User: The target is a DUF6894 domain-containing protein from Bradyrhizobium: MPRYFFNIHSAEPSTDDTGEDLPDDEAAWHDATVFAAEVLKDIDGRFRPGQEWSLEVTDEAGKLIFCINIRGAPRAERADRQKEEGRFT
The starting antibody Fv is: VH: EVKLVESGGGLVKPGGSLKLSCAASGFTFSEQVMSWVRQSPEKRLEWVAEVLRRGTVKYYPDTVTGRFTISRDNAKNILYLEMSSLRSEDTAMYYCTRLPGISSPESRKSYWGQGTLVTVSA VL: DILLTQSPASLSASVGETVTITCRASENIGNYLAWYQQKQGKSPQLLVYNANNLAEGVPSRFSGSGSDTQFSLKINTLQPEDFGTYYCQHTFSYPLTFGGGTKLEIK

Folding the sequences together gives this model.
């Protein structure tokens, strides 16, 4: 089975030194979404408006497979007006 | 009834290592964020480690980063703290704890053990 | 790091008096502040969470107030069992930090 690493990039980063053996990229994506939800719940509001948080899933060679990006934005700093190229739905 | 029981404290020389354990019961340990907090002889409290429910995400203050490692065994309901390169300022009572949060009724509670004493002395 | 400054460092009061202790944060922490009581030889126990909510089983003579950078714990009609040390702690961001404590002695 391929091995995947789940790395957090934020004001308080966390590097996965162990990894997890999963059948394929689809299983890794499913696990990544569950993992991201668990972390956000567990840090219990210590992720503040104006901060960014991302989860990067890599293979053993360090190649990026998936990225989940979460941005907290205060009402006055909504990013949709600052990213003219982006669609906001 | 919630119980947290620390063990593994003792006397150690500077530069030494020690591993603390905390046996947990009376709650769903595998769903809780767990921490270690120490209290110095001067009665100051310092948070020194936290580990999220899966055991892979860990946080530390700068005072212990690189020297202390928190870990957990969710199958056995045990929290650990591995300490290395110990210094005299690490002398403290070490508490296994679940600190309060804001997001759920269980997060509005705080659980503390009785503590285990670590003394770092030449 | 967020510094929590408690005052006074120690306080003597008689049973039946009302006392107030304070905690000042070095930055705005909203309402993410807890208060603990530690009796001699025991571990800390939660009194107040989120600045002004009493933890389960805490007598109503205790109350927390404040927000942002200024917080208070008030004990009305002080009882003999209220002797001990009181700590504030923020839950706003890492690292989590505690105040230096306030020792309450009963006259």
How does it sit?

Model: Every structure and outcome here is a prediction from modelled complexes, not a measurement. Binder residues, numbered sequentially along each chain, carry VH or VL; all others are the target's.

CDR-H2 lies against a helical stretch, where VH Leu52 packs on Val39 and Asp42, VH Arg53 pairs with Asp42, and VH Arg54 with Asp31 and Glu38. In the following loop, CDR-H3 holds Asp44, while VH Glu50 and CDR-L3 meet Arg46. This design is our first reference.

User: With proline in place of VH Ser103, is predicted binding stronger or weaker?

Model: Neither; it is about equal, so the reference stays. Proline loses serine's hydrogen bond to Asp44, while VL Tyr32 gains packing on Gly45. That bond appears dispensable.

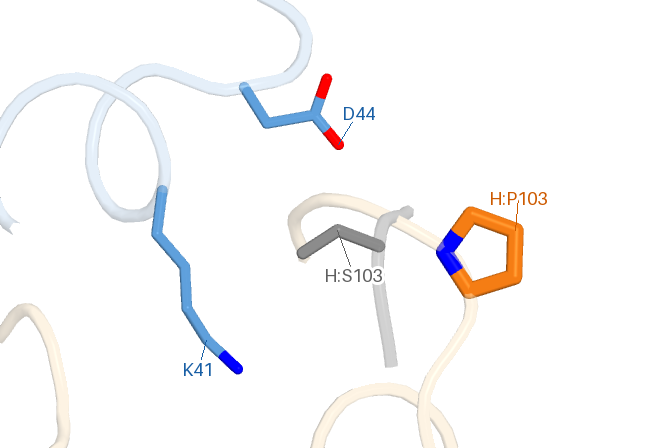
Proline in place of VH Ser103, near Lys41 and Asp44; close-ups show old side chains gray, new ones orange and target residues blue. Each close-up shows one of several predicted models, with close polar atoms joined by dashes; a bond that most other predictions lack is treated as absent in the text.

User: Would glutamine in place of VH Arg54 be expected to bind less well?

Model: Yes, less well, and no reliable pose emerges. Arginine rests on Phe35 and forms salt bridges with Asp31 and Glu38, which neutral glutamine cannot do. This acidic patch probably needs the positive charge.

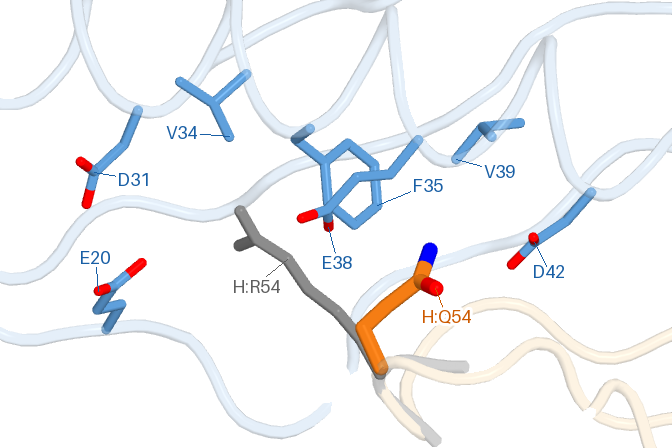
Glutamine in place of VH Arg54, near Asp31, Phe35 and Glu38.

User: Does predicted binding rise with threonine in place of VH Ser103, leucine in place of VL Phe92 and valine in place of VL Ser93?

Model: No, it stays flat, and the reference stands. Threonine keeps a hydroxyl bonded to Asp44, and valine takes over phenylalanine's packing on Arg48, seemingly an even trade.

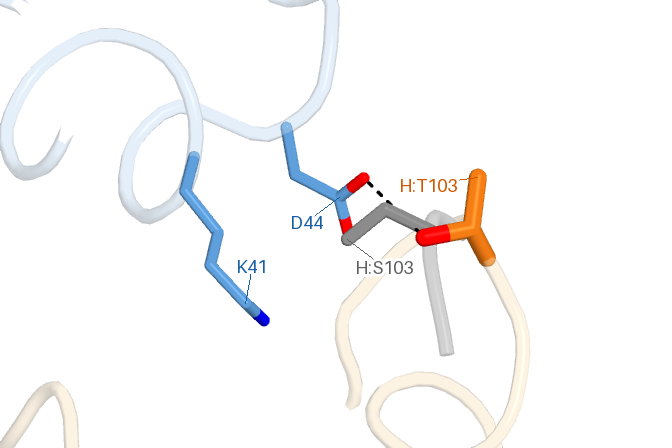
Threonine in place of VH Ser103, near Lys41 and Asp44.

User: Does tyrosine in place of VH Leu52 make a stronger or weaker predicted binder?

Model: A far stronger one, which becomes the reference. The ring keeps leucine's contacts with Val39 and Asp42 and reaches Ile43, probably covering this largely hydrophobic surface better. VH Tyr59 and VL Tyr94 also gain hydrogen bonds to Glu12, though CDR-L3 loses packing on Arg46.

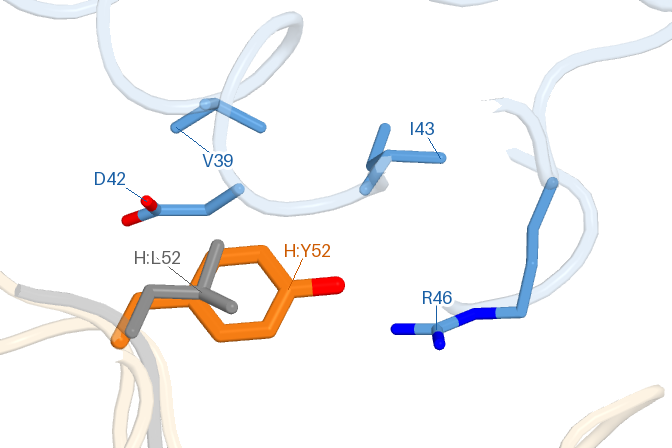
Tyrosine in place of VH Leu52, near Val39, Asp42 and Ile43.

User: Would isoleucine in place of VH Arg54, glutamate in place of VH Ser104 and tyrosine in place of VL Ser93 lower predicted binding?

Model: Yes, sharply, leaving no dependable pose. Arginine's salt bridges, now including Glu20, cannot survive, and glutamate brings negative charge beside Asp44. Either could hurt.

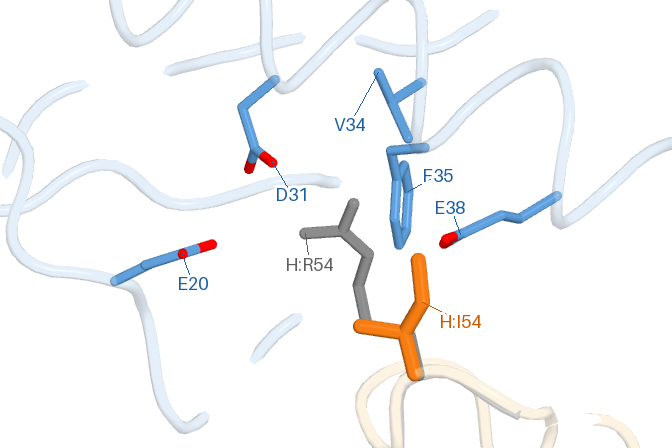
Isoleucine in place of VH Arg54, overlaid on the reference pose near Glu20, Asp31 and Glu38.

User: Does modelled binding rise with glycine in place of VH Tyr52, phenylalanine in place of VH Ser103 and glycine in place of VL Ser93?

Model: No, it falls steeply, with no settled pose. Stripping the ring from Val39 and Ile43 is a likely cause, though the swaps are not separated.

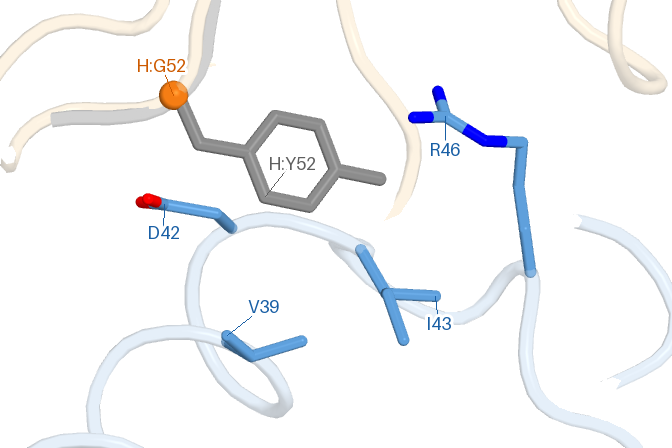
Glycine in place of VH Tyr52, overlaid on the reference pose near Val39 and Ile43.

User: Is predicted binding stronger or weaker with aspartate in place of VH Thr56, threonine in place of VL Ser93 and valine in place of VL Tyr94?

Model: Weaker. Valine retains tyrosine's contacts with Glu12, threonine adds a hydrogen bond there, and aspartate packs on Phe35, so the contacts don't explain it. Aspartate may be unwelcome near Asp16.

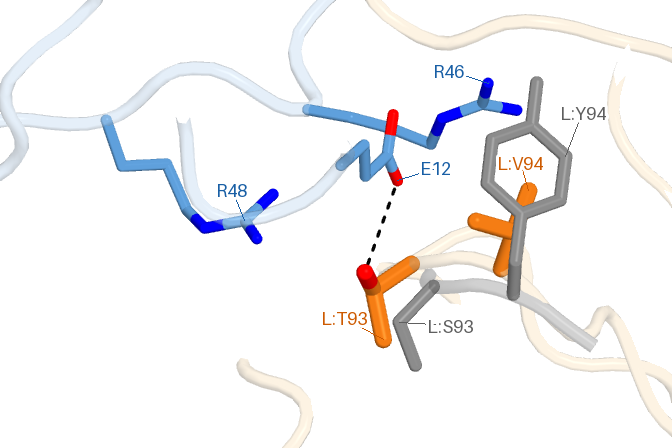
Valine in place of VL Tyr94 and threonine in place of VL Ser93, near Glu12 and Arg46.

User: Would threonine in place of VH Ser107 be expected to bind less well?

Model: No, about as well, and the reference is unchanged. Both residues only graze Asp44, leaving the added methyl little to do.

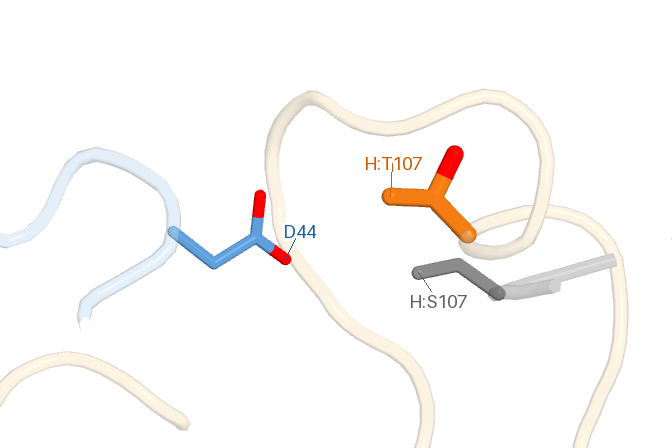
Threonine in place of VH Ser107, near Asp44.

User: Does predicted binding rise with isoleucine in place of VH Thr56, tyrosine in place of VH Ser103 and lysine in place of VH Arg108?

Model: Yes, it rises, and all three carry forward. Isoleucine packs on Asp16 and Phe35, which threonine only brushed. Tyrosine trades serine's side-chain bond to Asp44 for packing on Asp44 and Gly45 and a hydrogen bond to Arg48. Lysine, like arginine, makes no lasting contact. Broader packing may explain the gain.

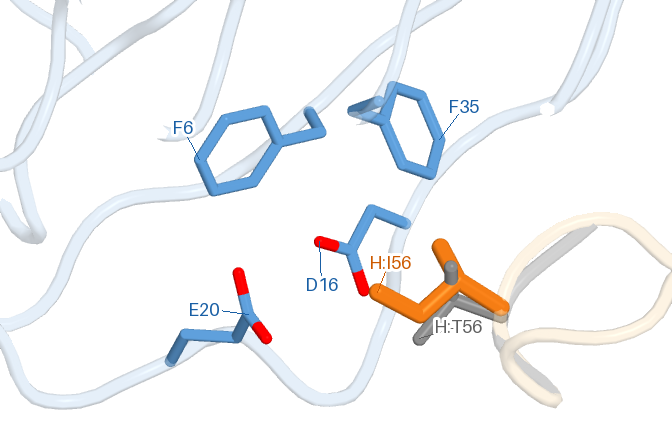
Isoleucine in place of VH Thr56, near Asp16, Glu20 and Phe35.

User: Do proline in place of VH Val33, tyrosine in place of VH Ser104 and aspartate in place of VL Thr91 give a stronger or weaker predicted binder?

Model: A far weaker one, without a trustworthy pose. Valine packed on Asp42, serine made a backbone hydrogen bond to Asp44, and threonine skimmed Arg46. Proline or the bulky ring might distort these loops.

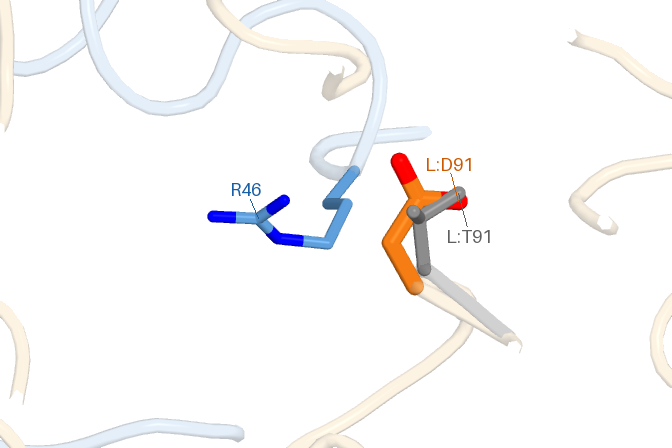
Aspartate in place of VL Thr91, overlaid on the reference pose near Arg46.

User: Would arginine in place of VH Ile102, tyrosine in place of VL Thr91 and isoleucine in place of VL Leu96 reduce predicted binding?

Model: No, it improves, making this variant the reference. Arginine keeps isoleucine's backbone bond to Asp44, adds a hydrogen bond to the Gly45 backbone and packs on Arg46, although VH Glu50 loses its salt bridge there. The VL swaps hardly touch the target, so arginine is the likeliest contributor, though never tested alone.

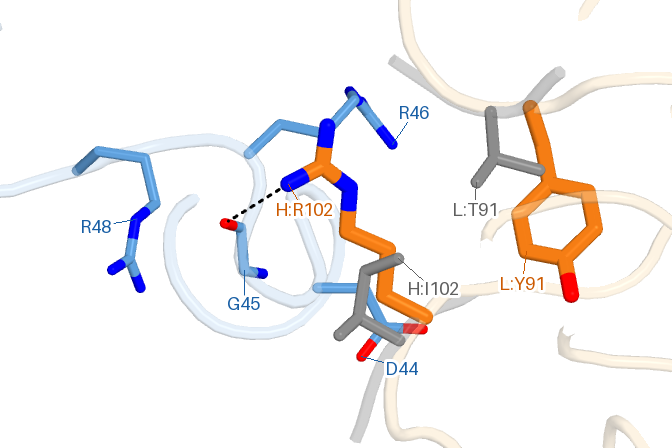
Arginine in place of VH Ile102 and tyrosine in place of VL Thr91, near Gly45 and Arg46.

User: Does computed binding rise with lysine in place of VH Arg102, tyrosine in place of VL Phe92 and asparagine in place of VL Tyr94?

Model: No, it falls. Lysine holds Asp44 but lets go of Gly45 and Arg46, and asparagine loses the ring's packing on Glu12 and Arg46. The new tyrosine's hydrogen bonds to Arg48 apparently cannot compensate.

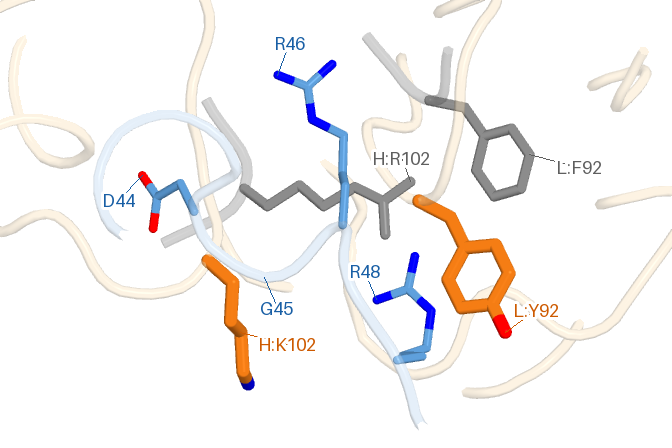
Lysine in place of VH Arg102 and tyrosine in place of VL Phe92, near Gly45, Arg46 and Arg48.

User: Is predicted binding stronger or weaker with asparagine in place of VH Val33, histidine in place of VH Tyr52 and arginine in place of VL Tyr94?

Model: Much weaker, with no convincing pose. Both tyrosines hydrogen-bond to Arg46 in the reference. Histidine is shorter and more polar, and arginine may repel Arg46, but blame cannot be apportioned.

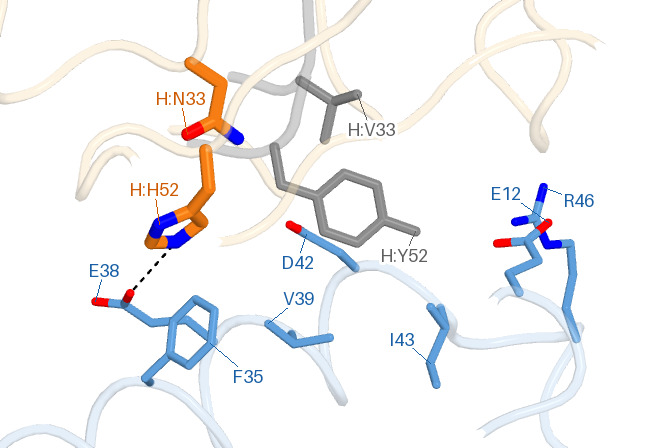
Histidine in place of VH Tyr52 and asparagine in place of VH Val33, near Val39, Asp42 and Arg46.

User: Would threonine in place of VH Arg53, asparagine in place of VH Arg54 and aspartate in place of VL Tyr94 be expected to bind less well?

Model: Yes, far less well. The VH replacements still touch Asp42 and Phe35, but the arginines' salt bridges vanish. Aspartate pairs with Arg46 yet sits near negatively charged Glu12. Poorer charge matching is the probable cause.

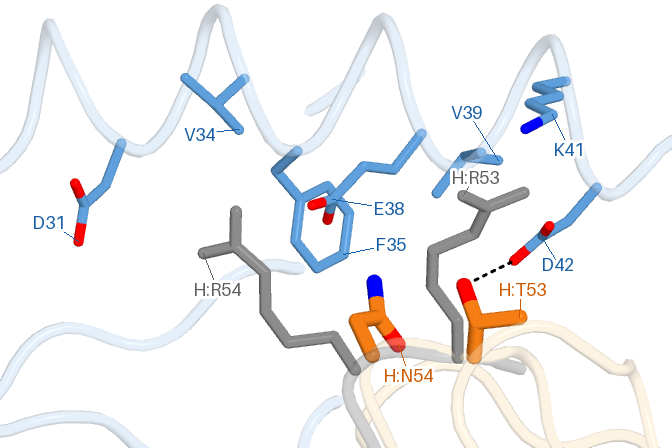
Asparagine in place of VH Arg54 and threonine in place of VH Arg53, near Asp31, Glu38 and Asp42.

User: Does predicted binding rise with leucine in place of VH Ile56, serine in place of VH Gly101 and tryptophan in place of VH Tyr103?

Model: No, it drops heavily, and the pose is uncertain. Isoleucine fitted against Asp16, Glu20 and Phe35, with glycine and tyrosine near Asp44. Altered branching or extra bulk may spoil those fits.

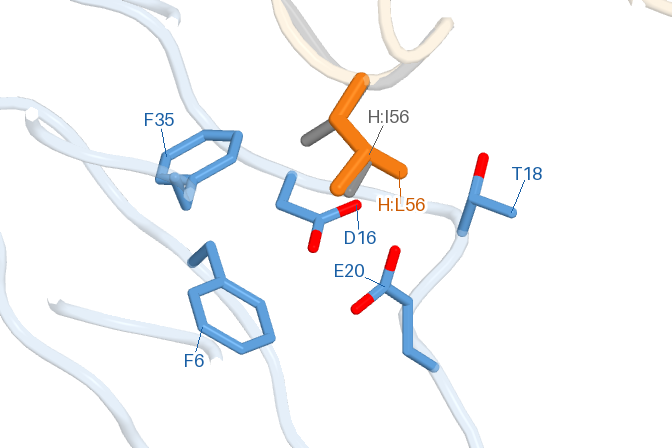
Leucine in place of VH Ile56, overlaid on the reference pose near Asp16, Glu20 and Phe35.

User: Does asparagine in place of VH Tyr52 make a stronger or weaker predicted binder?

Model: A far weaker one, lacking a reliable pose. This swap stands alone, and suggests a small polar side chain cannot replace the ring's packing on Val39, Asp42 and Ile43 or its bond to Arg46.

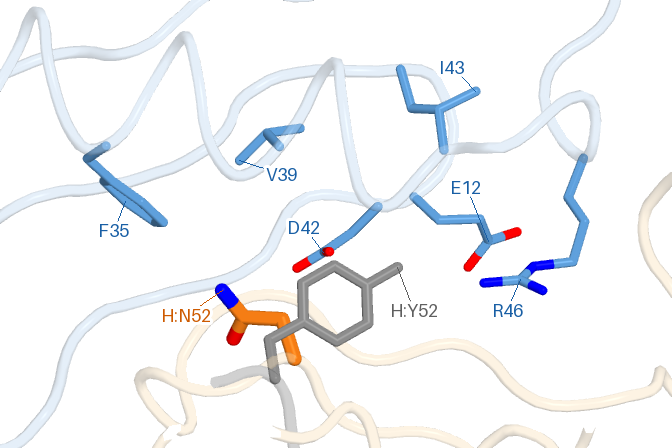
Asparagine in place of VH Tyr52, near Val39, Ile43 and Arg46.

User: Which design is best overall?

Model: The one carrying VH Tyr52, Ile56, Arg102, Tyr103 and Lys108 with VL Tyr91 and Ile96. It has a confidently modelled interface and is predicted to bind far better than the start.

Its sequence is: VH: EVKLVESGGGLVKPGGSLKLSCAASGFTFSEQVMSWVRQSPEKRLEWVAEVYRRGIVKYYPDTVTGRFTISRDNAKNILYLEMSSLRSEDTAMYYCTRLPGRYSPESKKSYWGQGTLVTVSA VL: DILLTQSPASLSASVGETVTITCRASENIGNYLAWYQQKQGKSPQLLVYNANNLAEGVPSRFSGSGSDTQFSLKINTLQPEDFGTYYCQHYFSYPITFGGGTKLEIK

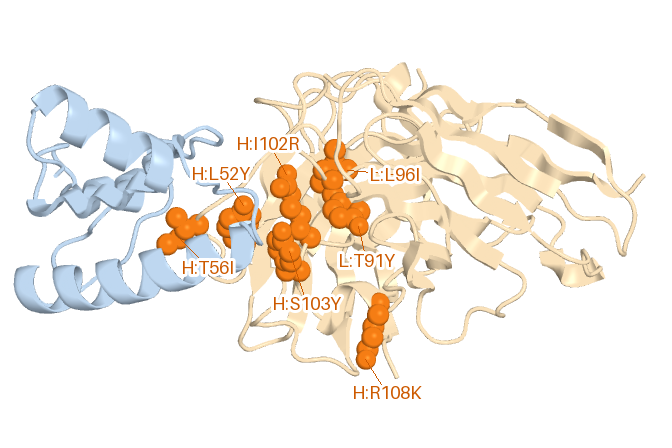
The final complex, with the target pale blue, the binder pale orange and changed side chains as orange spheres.

User: What does this target want from a binder?

Model: Most clearly, the predictions favor a large aromatic residue, VH Tyr52, over Val39 and Ile43, and positively charged VH Arg54 among Glu20, Asp31 and Glu38. Grouped swaps more tentatively support VH Arg53 at Asp42, hydrophobic VH Ile56 on Phe35, VH Arg102 and Tyr103 along Asp44 and Gly45, and the VL Tyr94 ring between Glu12 and Arg46. They disfavor small or more polar replacements at VH 52, neutral ones at VH 54 and, less certainly, added negative charge beside the target's acidic residues.